# A nanobody on the helices of a hemerythrin-like protein

The target is a hemerythrin-like domain-containing protein from Actinomycetes. The site is a mostly helical surface, bordered by loop residues near both ends of the chain.

Target sequence: MTEGQRIVAWGDELIKLHDGFRRDLAGLRSSRAGAMDLRTHCLTFCDALHAHHEGEDNALFPHLGTEHPELAETLSRLRSEHRVVARLMERIRQLLDHDGTAIGEELDRLATELEAHLDYEEEQLVPILNKMLTLPEEV

Starting nanobody: QVQLVESGGGLVQAGGSLRLSCAASGSLSSALAVGWYRQAPGKQRELVAAILGGMGIYYADSVKGRFTLSRDNAKNTVYLQMNSLKPEDTAVYYCNVQSGKSYWGQGTQVTVSS

A model of the two together, with the target as the first chain:
Amino acid sequence: MTEGQRIVAWGDELIKLHDGFRRDLAGLRSSRAGAMDLRTHCLTFCDALHAHHEGEDNALFPHLGTEHPELAETLSRLRSEHRVVARLMERIRQLLDHDGTAIGEELDRLATELEAHLDYEEEQLVPILNKMLTLPEEV
Amino acid sequence: QVQLVESGGGLVQAGGSLRLSCAASGSLSSALAVGWYRQAPGKQRELVAAILGGMGIYYADSVKGRFTLSRDNAKNTVYLQMNSLKPEDTAVYYCNVQSGKSYWGQGTQVTVSS
């Protein structure tokens, strides 16, 4: 009956976060709201996605690579996909700084790349993340 | 080596609020995980809320909807906003950072009177 350590289902938490990105990007792609609202929402979305990938690249993936050496190729592919997504987001930022023409096309390209990336990451990592123990302690 | 200093604890009536702060001596942006644990007398330390690198925020079921974890990377500080406090929230609250090693602060006492 001892529940001395709670396991956080970090894979489920990843899916929740990713579903948020899927939902937000879908909202950006639909026709609505004026240009000011679109700019603010696009930049907010891009900042959040960048921060998510930065946390993965700088902290989570190095940890997983150490604990699961068999993931080396998977993690390399995921980092490469992050770079593709980053380039698309940079292009979107540039279009927003000018007049925003063709931003819908770039959002569609981002959606294609991001959805494939999120699906692959979830397929490969969620089972592993759901087995991660709660953070270790030394008390 | 990362040093962590918690503050913001105290005595509060049930239903009240407190905001805990944890100031870190180093960058939190590359930490694998940042969060708060608590330990009541005679009980095991339990996870309250945490961020794993790049992830959203996990909350224990007992605090979900009442507590909010946030961080300010520019100040290397993590916050726990605790609302609608209950006597069962009484504990010493510890900040934890996992960055290669696990680092703990000294703790800050939270006491919720009925």
């Amino acid at each position: 009956m001892t529940e001395g350590q709670r396991i956080v289902a970090w894979g489920d938490e990843l899916i929740k976060l990713h579903d948020g990105f899927r939902r937000d990007l879908a909202g950006l792609r639909s026709s609505r709201a004026g240009a000011m609202d679109l700019r603010t929402h696009c930049l907010t979305f891009c900042d959040a996605l960048h921060a998510h990938h930065e946390g993965e690249d700088n902290a989570l993936f190095p940890h997983l690579g150490t604990e699961h050496p068999e993931l080396a190729e998977t993690l390399s592919r995921l980092r490469s996909e992050h770079r593709v997504v980053a380039r698309l987001m940079e292009r979107i930022r540039q279009l927003l700084d000018h007049d925003g023409t063709a931003i819908g096309e770039e959002l569609d390209r981002l959606a294609t790349e991001l959805e494939a990336h999120l699906d692959y990451e979830e397929e490969q990592l969620v089972p592993i993340l759901n087995k991660m123990l709660t953070l270790p302690e030394e008390v | 080596q990362v040093q962590l200093v918690e503050s913001g604890g105290g005595l509060v009536q049930a239903g009240g609020s407190l905001r805990l702060s944890c100031a870190a001596s180093g960058s939190l942006s590359s930490a694998l995980a940042v969060g708060w644990y608590r330990q009541a007398p005679g009980k095991q330390r339990e996870l309250v809320a945490a961020i794993l690198g790049g992830m959203g925020i996990y909350y224990a079921d007992s605090v979900k909807g009442r507590f909010t974890l946030s961080r300010d990377n520019a100040k290397n500080t993590v916050y726990l906003q605790m609302n609608s406090l209950k006597p069962e929230d009484t504990a010493v609250y510890y900040c934890n950072v996992q960055s290669g090693k696990s680092y703990w602060g000294q703790g800050t006492q939270v006491t919720v009177s009925s």

Numbering runs sequentially along each chain, without an antibody scheme. All structures are computed, and each outcome is inferred from a model's assessment of the interface rather than measured. Every mutant is built on and compared with the working design, the best so far.

## The CDR1 and CDR2 loops

We begin with A33Y/G54F. The binder's Ala33 has no steady contact, while its Gly54 makes a backbone hydrogen bond to the target's His52. This mutant is predicted to lose affinity. Tyr33 reaches target Thr134, and Phe54 keeps the bond and meets Leu14, Glu56 and Leu60. The binder shifts, however, perhaps to accommodate the rings.

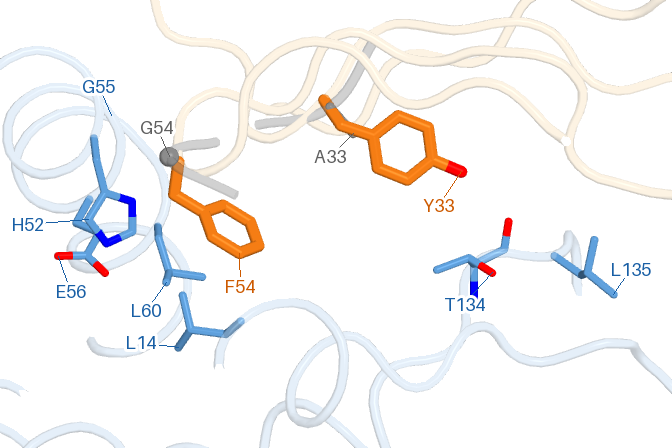
G54F and A33Y near target Leu14, His52, Leu60 and Thr134, with old side chains gray, new ones orange and target residues blue. Each close-up shows one of several predicted models, with close polar atoms joined by dashes; the text follows the consensus of the predictions, so the two can differ.

In L32S/A33I/G53H, binder Leu32 starts against target Leu60 and His63, Ala33 is free, and Gly53 grazes Gly55, Glu56, Ala59 and Leu60. Predicted affinity falls sharply. No reliable pose emerges, so contacts cannot explain the loss.

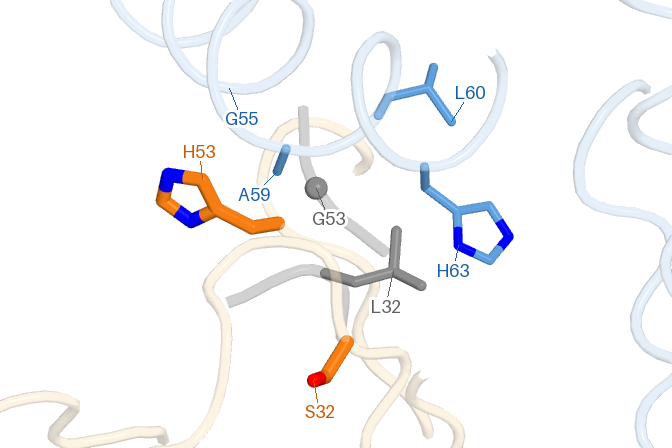
G53H and L32S with target Gly55, Ala59, Leu60 and His63.

G53F/Y58L changes that same glycine and binder Tyr58, which rests on target Val8 and Trp10. The prediction: worse. Phe53 meets target Ala59, Leu58 trades Val8 for Glu13, and the pose moves. A ring may be too large so near the helix.

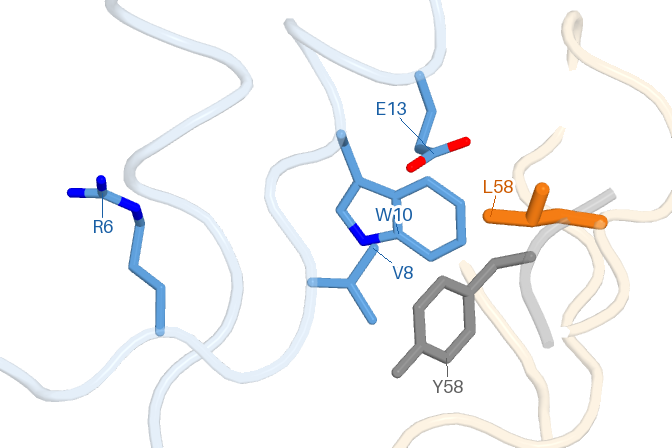
Y58L with target Arg6, Val8, Trp10 and Glu13.

A33L/Y58V replaces the binder's free Ala33 and the tyrosine on target Val8 and Trp10. The binder is expected to gain affinity, and this becomes the working design. Val58 keeps both partners and adds Glu13, Leu33 brushes Trp10 and Thr134, and binder Ser102 reaches Pro136. Compact valine plausibly fits better, though either replacement could be responsible.

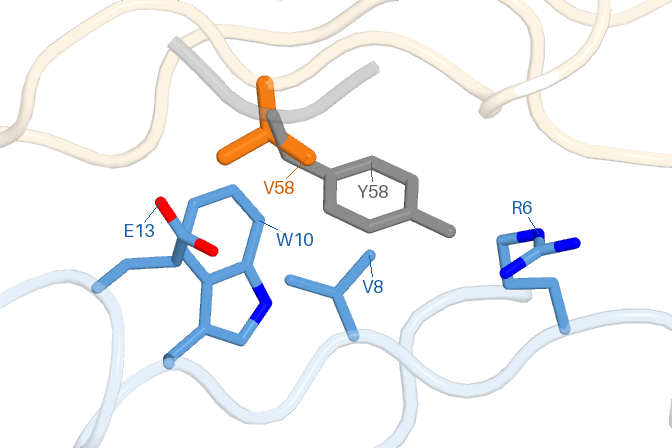
Y58V with target Arg6, Val8, Trp10 and Glu13.

## Around the target's Trp10

L52I/S102Y alters binder Leu52, which touches target Trp10, Leu60 and Met132, and Ser102, which lies on Pro136. Modelled affinity decreases. Tyr102 stays on Pro136, but Ile52 retains only Trp10. Branching next to the backbone may shorten its useful reach.

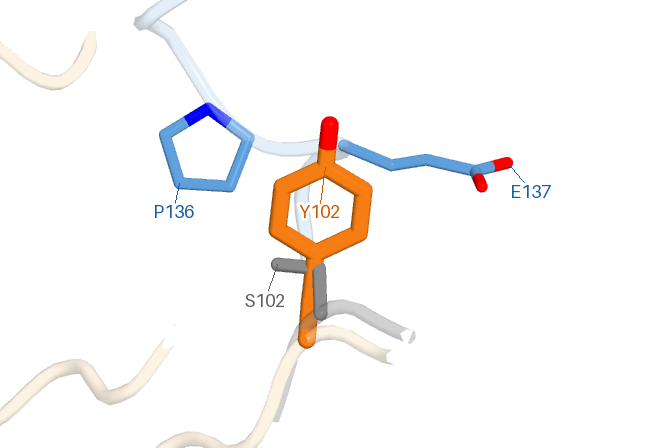
S102Y with target Pro136 and Glu137.

In S30N/M55V, binder Ser30 skims target Asn58 and Ala59, and Met55 covers Trp10, Glu13 and Leu14. The predicted call is better, so both replacements carry forward. The partners stay the same and do not explain the gain, although valine may cover the patch with less flexibility to lose.

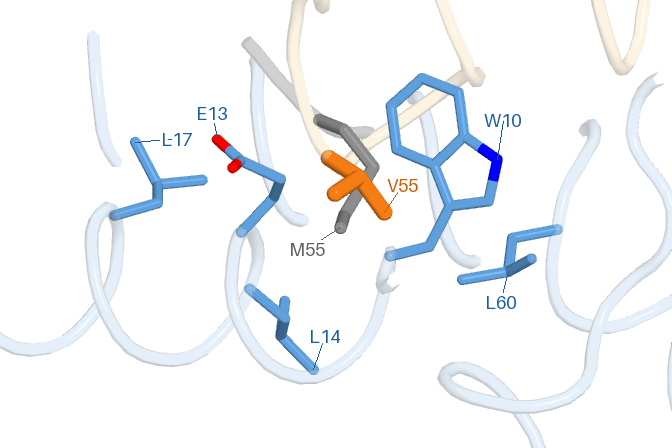
M55V with target Trp10, Glu13, Leu14, Leu17 and Leu60.

L32Y/I51F/N96S changes binder Leu32, on target Leu60 and His63, along with Ile51 and Asn96, which graze Trp10 and Pro136 respectively. A loss of affinity is predicted. Tyr32 swaps Leu60 for Ala59, Phe51 and Ser96 hold nothing steadily, and binder Val55 leaves Trp10. Weaker hydrophobic packing is a likely cause.

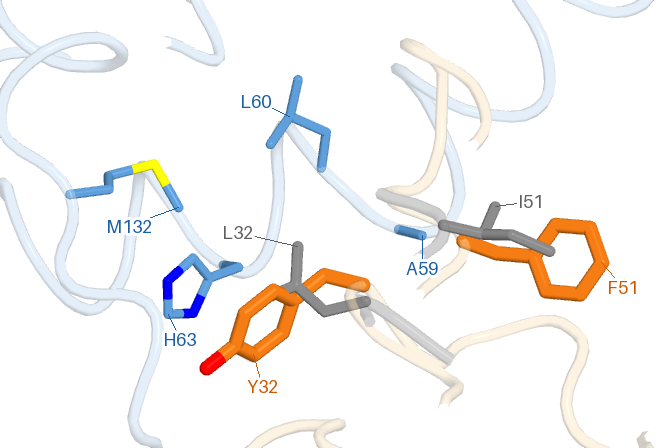
L32Y and I51F with target Ala59, Leu60, His63 and Met132.

L52W/V55W/N96M replaces the binder's Leu52 and Val55, both on target Trp10, and Asn96, lightly on Pro136. Computed affinity drops steeply. Trp52 finds target Trp10, Leu14 and Leu60, but Trp55 only brushes Ala51, Met96 has no steady partner, and the bond to His52 disappears. The paired tryptophans probably overfill the space.

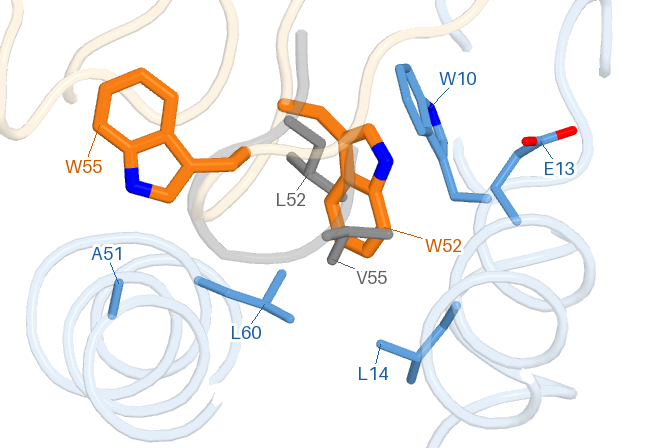
V55W and L52W with target Trp10, Glu13, Leu14, Ala51 and Leu60, the old binder laid onto the new pose.

L52M/V58I revisits binder Leu52, on target Trp10, Leu60 and Met132, and Val58, on Val8, Trp10 and Glu13. The prediction is no real difference, and the working design stays. Met52 gives up only Leu60, and Ile58 keeps valine's partners, as suits such conservative exchanges.

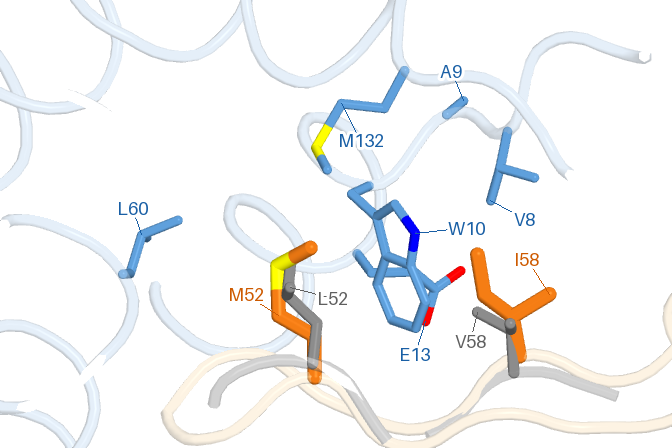
V58I and L52M with target Val8, Trp10, Glu13, Leu60 and Met132.

L52I/G54F/V58I changes the same two binder residues plus Gly54, bonded to target His52. The binder is predicted to lose a great deal of affinity. Phe54 keeps the bond and packs widely, reaching target Leu129, but Ile52 holds only Trp10, while Val55 and Ile58 both lose it. The ring seems to gain contacts at its neighbors' expense.

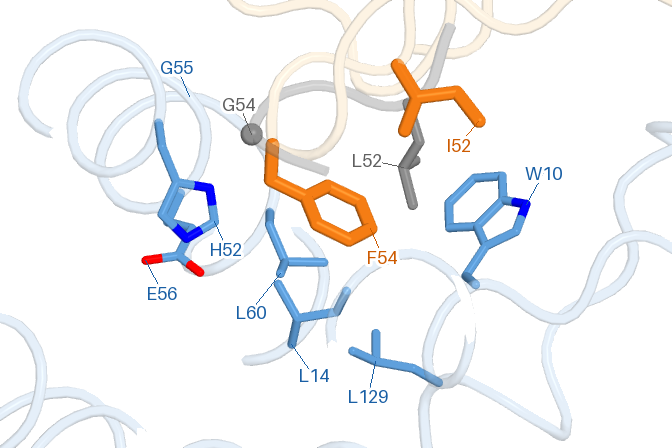
G54F and L52I with target Trp10, Leu14, His52, Glu56, Leu60 and Leu129.

## The CDR2 turn and the target's C-terminal loop

In L33T/V55P/S102T, binder Leu33 lightly touches target Trp10 and Thr134, Val55 covers Trp10, Glu13 and Leu14, and Ser102 grazes Pro136 and Glu138. Expected affinity declines. Neither threonine finds a steady partner, Pro55 loses Glu13, and the pose shifts. Proline may constrain the turn awkwardly.

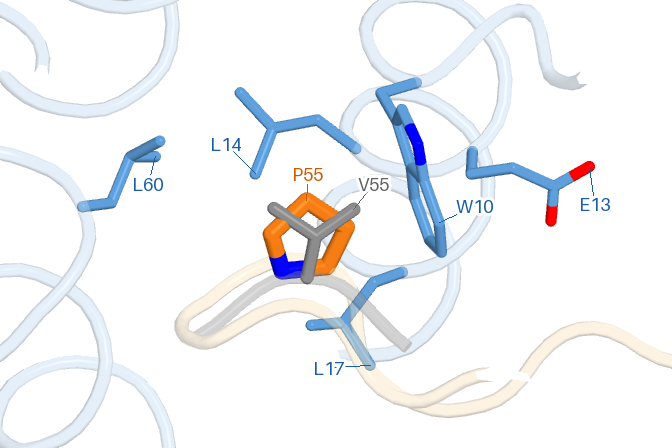
V55P with target Trp10, Glu13, Leu14, Leu17 and Leu60.

G54Q/Q98V replaces two hydrogen-bonding binder residues: Gly54, paired with target His52, and Gln98, paired with the Thr134 backbone. The predicted verdict: much worse. Gln54 keeps its bond and packs along target Ala51, His52 and Gly55, but Val98 merely grazes Pro136, and binder Val55 loses Trp10. Crowding and the lost glutamine bond could both contribute.

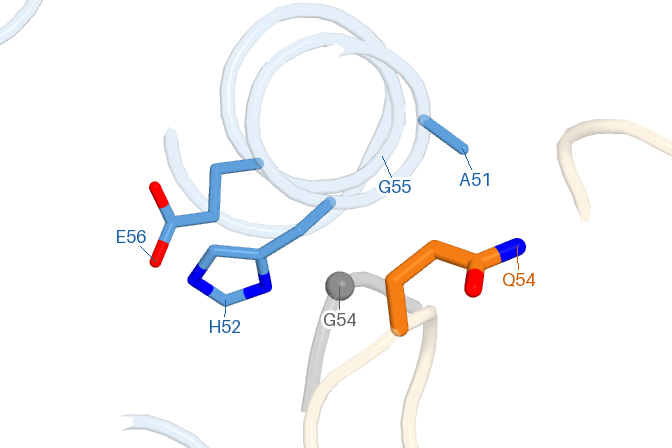
G54Q with target Ala51, His52, Gly55 and Glu56.

L52M/G53A/I57T changes binder Leu52, on target Trp10, Leu60 and Met132; Gly53, just reaching Gly55 and Leu60; and Ile57, grazing Glu13. Affinity is predicted to rise, making this the working design. Met52 keeps Trp10 and Met132, Thr57 still grazes Glu13, and Ala53 settles on target Gly55. A methyl group may suit the shallow space over that glycine, though its effect is not isolated.

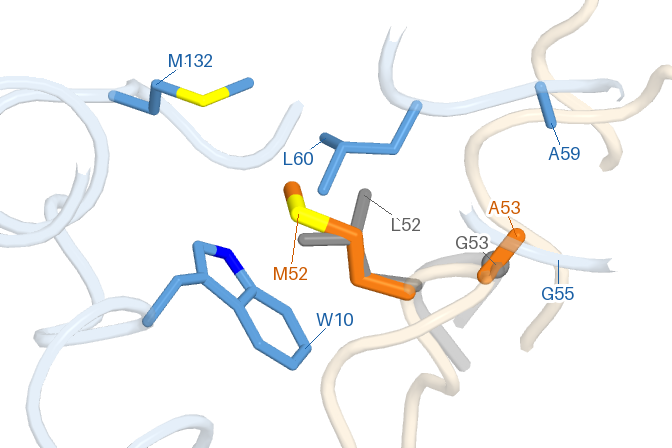
L52M and G53A with target Trp10, Gly55, Ala59, Leu60 and Met132.

Q98E/S99K/S102N lies in CDR3, where Gln98 now only skims target Leu135 and Pro136 and neither serine has a steady partner. Modelled affinity is maintained, and nothing is carried forward. Glu98 grazes target His63, Lys99 stays free and Asn102 meets Pro136. These positions appear peripheral here.

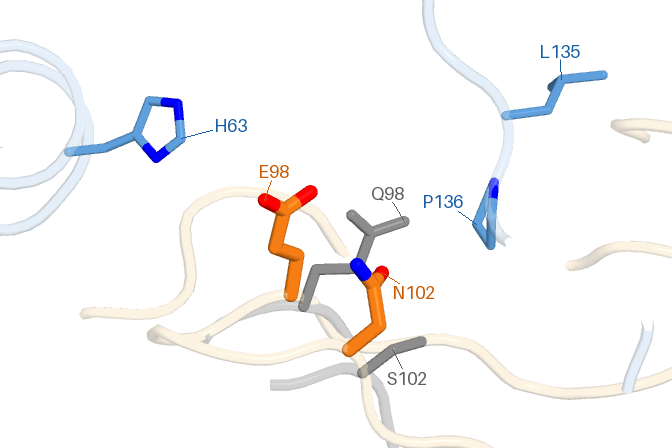
Q98E and S102N with target His63, Leu135 and Pro136.

I51G/G54I alters binder Ile51, lightly on target Trp10, and Gly54, bonded to His52. The computed call is far worse. Gly51 still grazes Trp10, and Ile54 keeps the bond while meeting Gly55 and Leu60, but binder Ala53 loses its contact. Isoleucine may strain the turn, and removing Ile51's side chain may weaken the loop's support.

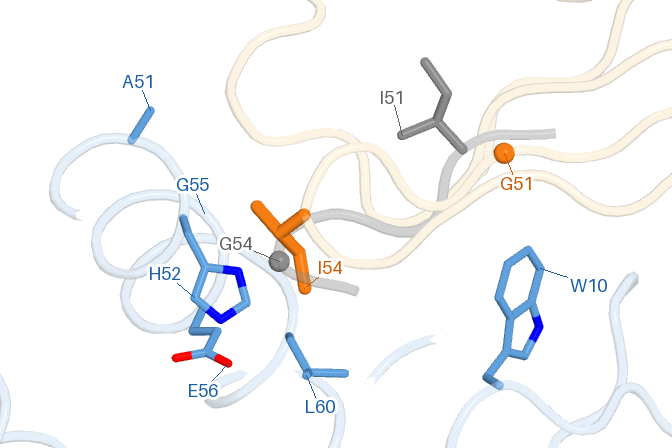
G54I and I51G with target Trp10, Ala51, His52, Gly55 and Leu60.

## The edges of the Trp10 patch

In N30Y/G56L/V58D, binder Asn30 skims target Asn58 and Ala59, Gly56 brushes Trp10, and Val58 sits on Val8, Trp10 and Glu13. A large affinity loss is predicted. Tyr30 meets target Asn58, Asp58 forms a salt bridge with Arg6, and Leu56 spreads from Trp10 to Leu17. Yet binder Val55 loses Trp10 and Glu13 and the His52 bond breaks, suggesting a displaced turn.

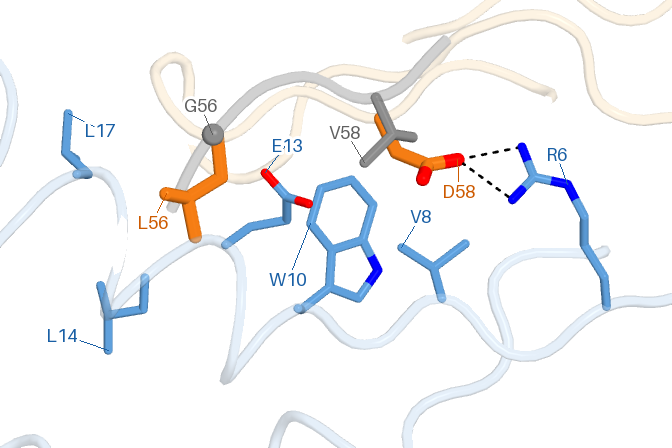
V58D and G56L with target Arg6, Val8, Trp10, Glu13, Leu14 and Leu17.

L33V/M52L changes binder Leu33, now against target Trp10, and Met52, on Trp10 and Met132. Predicted affinity holds level, so the working design stands. Val33 only grazes Thr134, while Leu52 regains Leu60. Leucine and methionine again look interchangeable at 52.

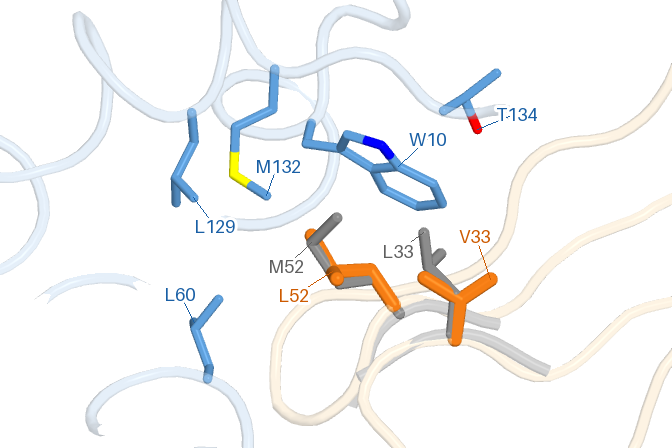
M52L and L33V with target Trp10, Leu60, Leu129, Met132 and Thr134.

A50V/G54R/Q98D replaces binder Ala50, on target Trp10; Gly54, bonded to His52; and Gln98, grazing Leu135 and Pro136. The prediction: worse. The binder adopts a different pose, with Val50 unengaged, Arg54 bridging to target Glu81 and Glu113 near the like-charged Arg77, and Asp98 pairing with Ser80 and Arg83. These polar contacts apparently cannot make up for the original site.

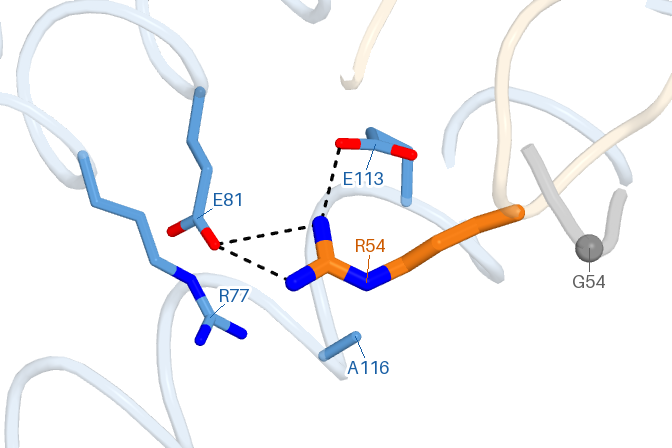
G54R with target Arg77, Glu81, Glu113 and Ala116, the old binder laid onto the new pose.

## What this target wants

The best design carries S30N/A33L/L52M/G53A/M55V/I57T/Y58V. Its modelled interface is confident, and it is predicted to bind far better than the start.

Final nanobody: QVQLVESGGGLVQAGGSLRLSCAASGSLSNALLVGWYRQAPGKQRELVAAIMAGVGTVYADSVKGRFTLSRDNAKNTVYLQMNSLKPEDTAVYYCNVQSGKSYWGQGTQVTVSS

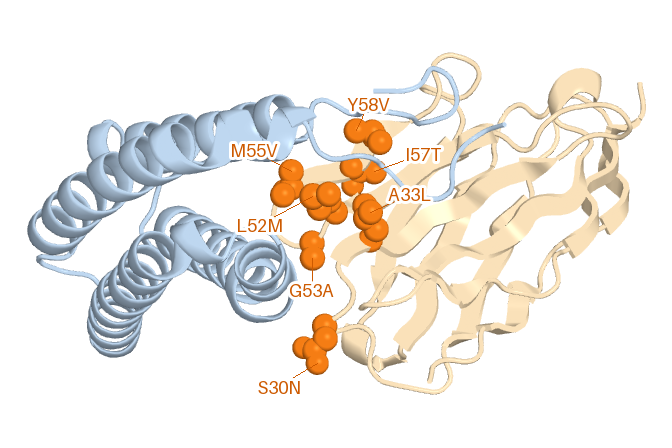
The whole final complex, target pale blue and binder pale orange, with side chains that differ from the start as orange spheres.

The predictions favor modest aliphatic side chains around the target's Trp10. On the binder, that means leucine or valine at 33, alanine at 50, methionine or leucine at 52, valine at 55, and valine or isoleucine at 58. Binder Leu32 covers target Leu60 and His63, while framework Tyr37 and Trp104 rest on Leu135 and Pro136.

They also favor a small CDR2 turn, with alanine at 53 against target Gly55 and glycine at 54 bonding to His52. Every mutant replacing Gly54 fares worse, even when that bond survives. Replacements always come in groups, so these preferences remain inferences. The things to avoid appear to be bulk at binder positions 53 to 56, isoleucine at 52, and new salt bridges gained at the cost of packing on Trp10.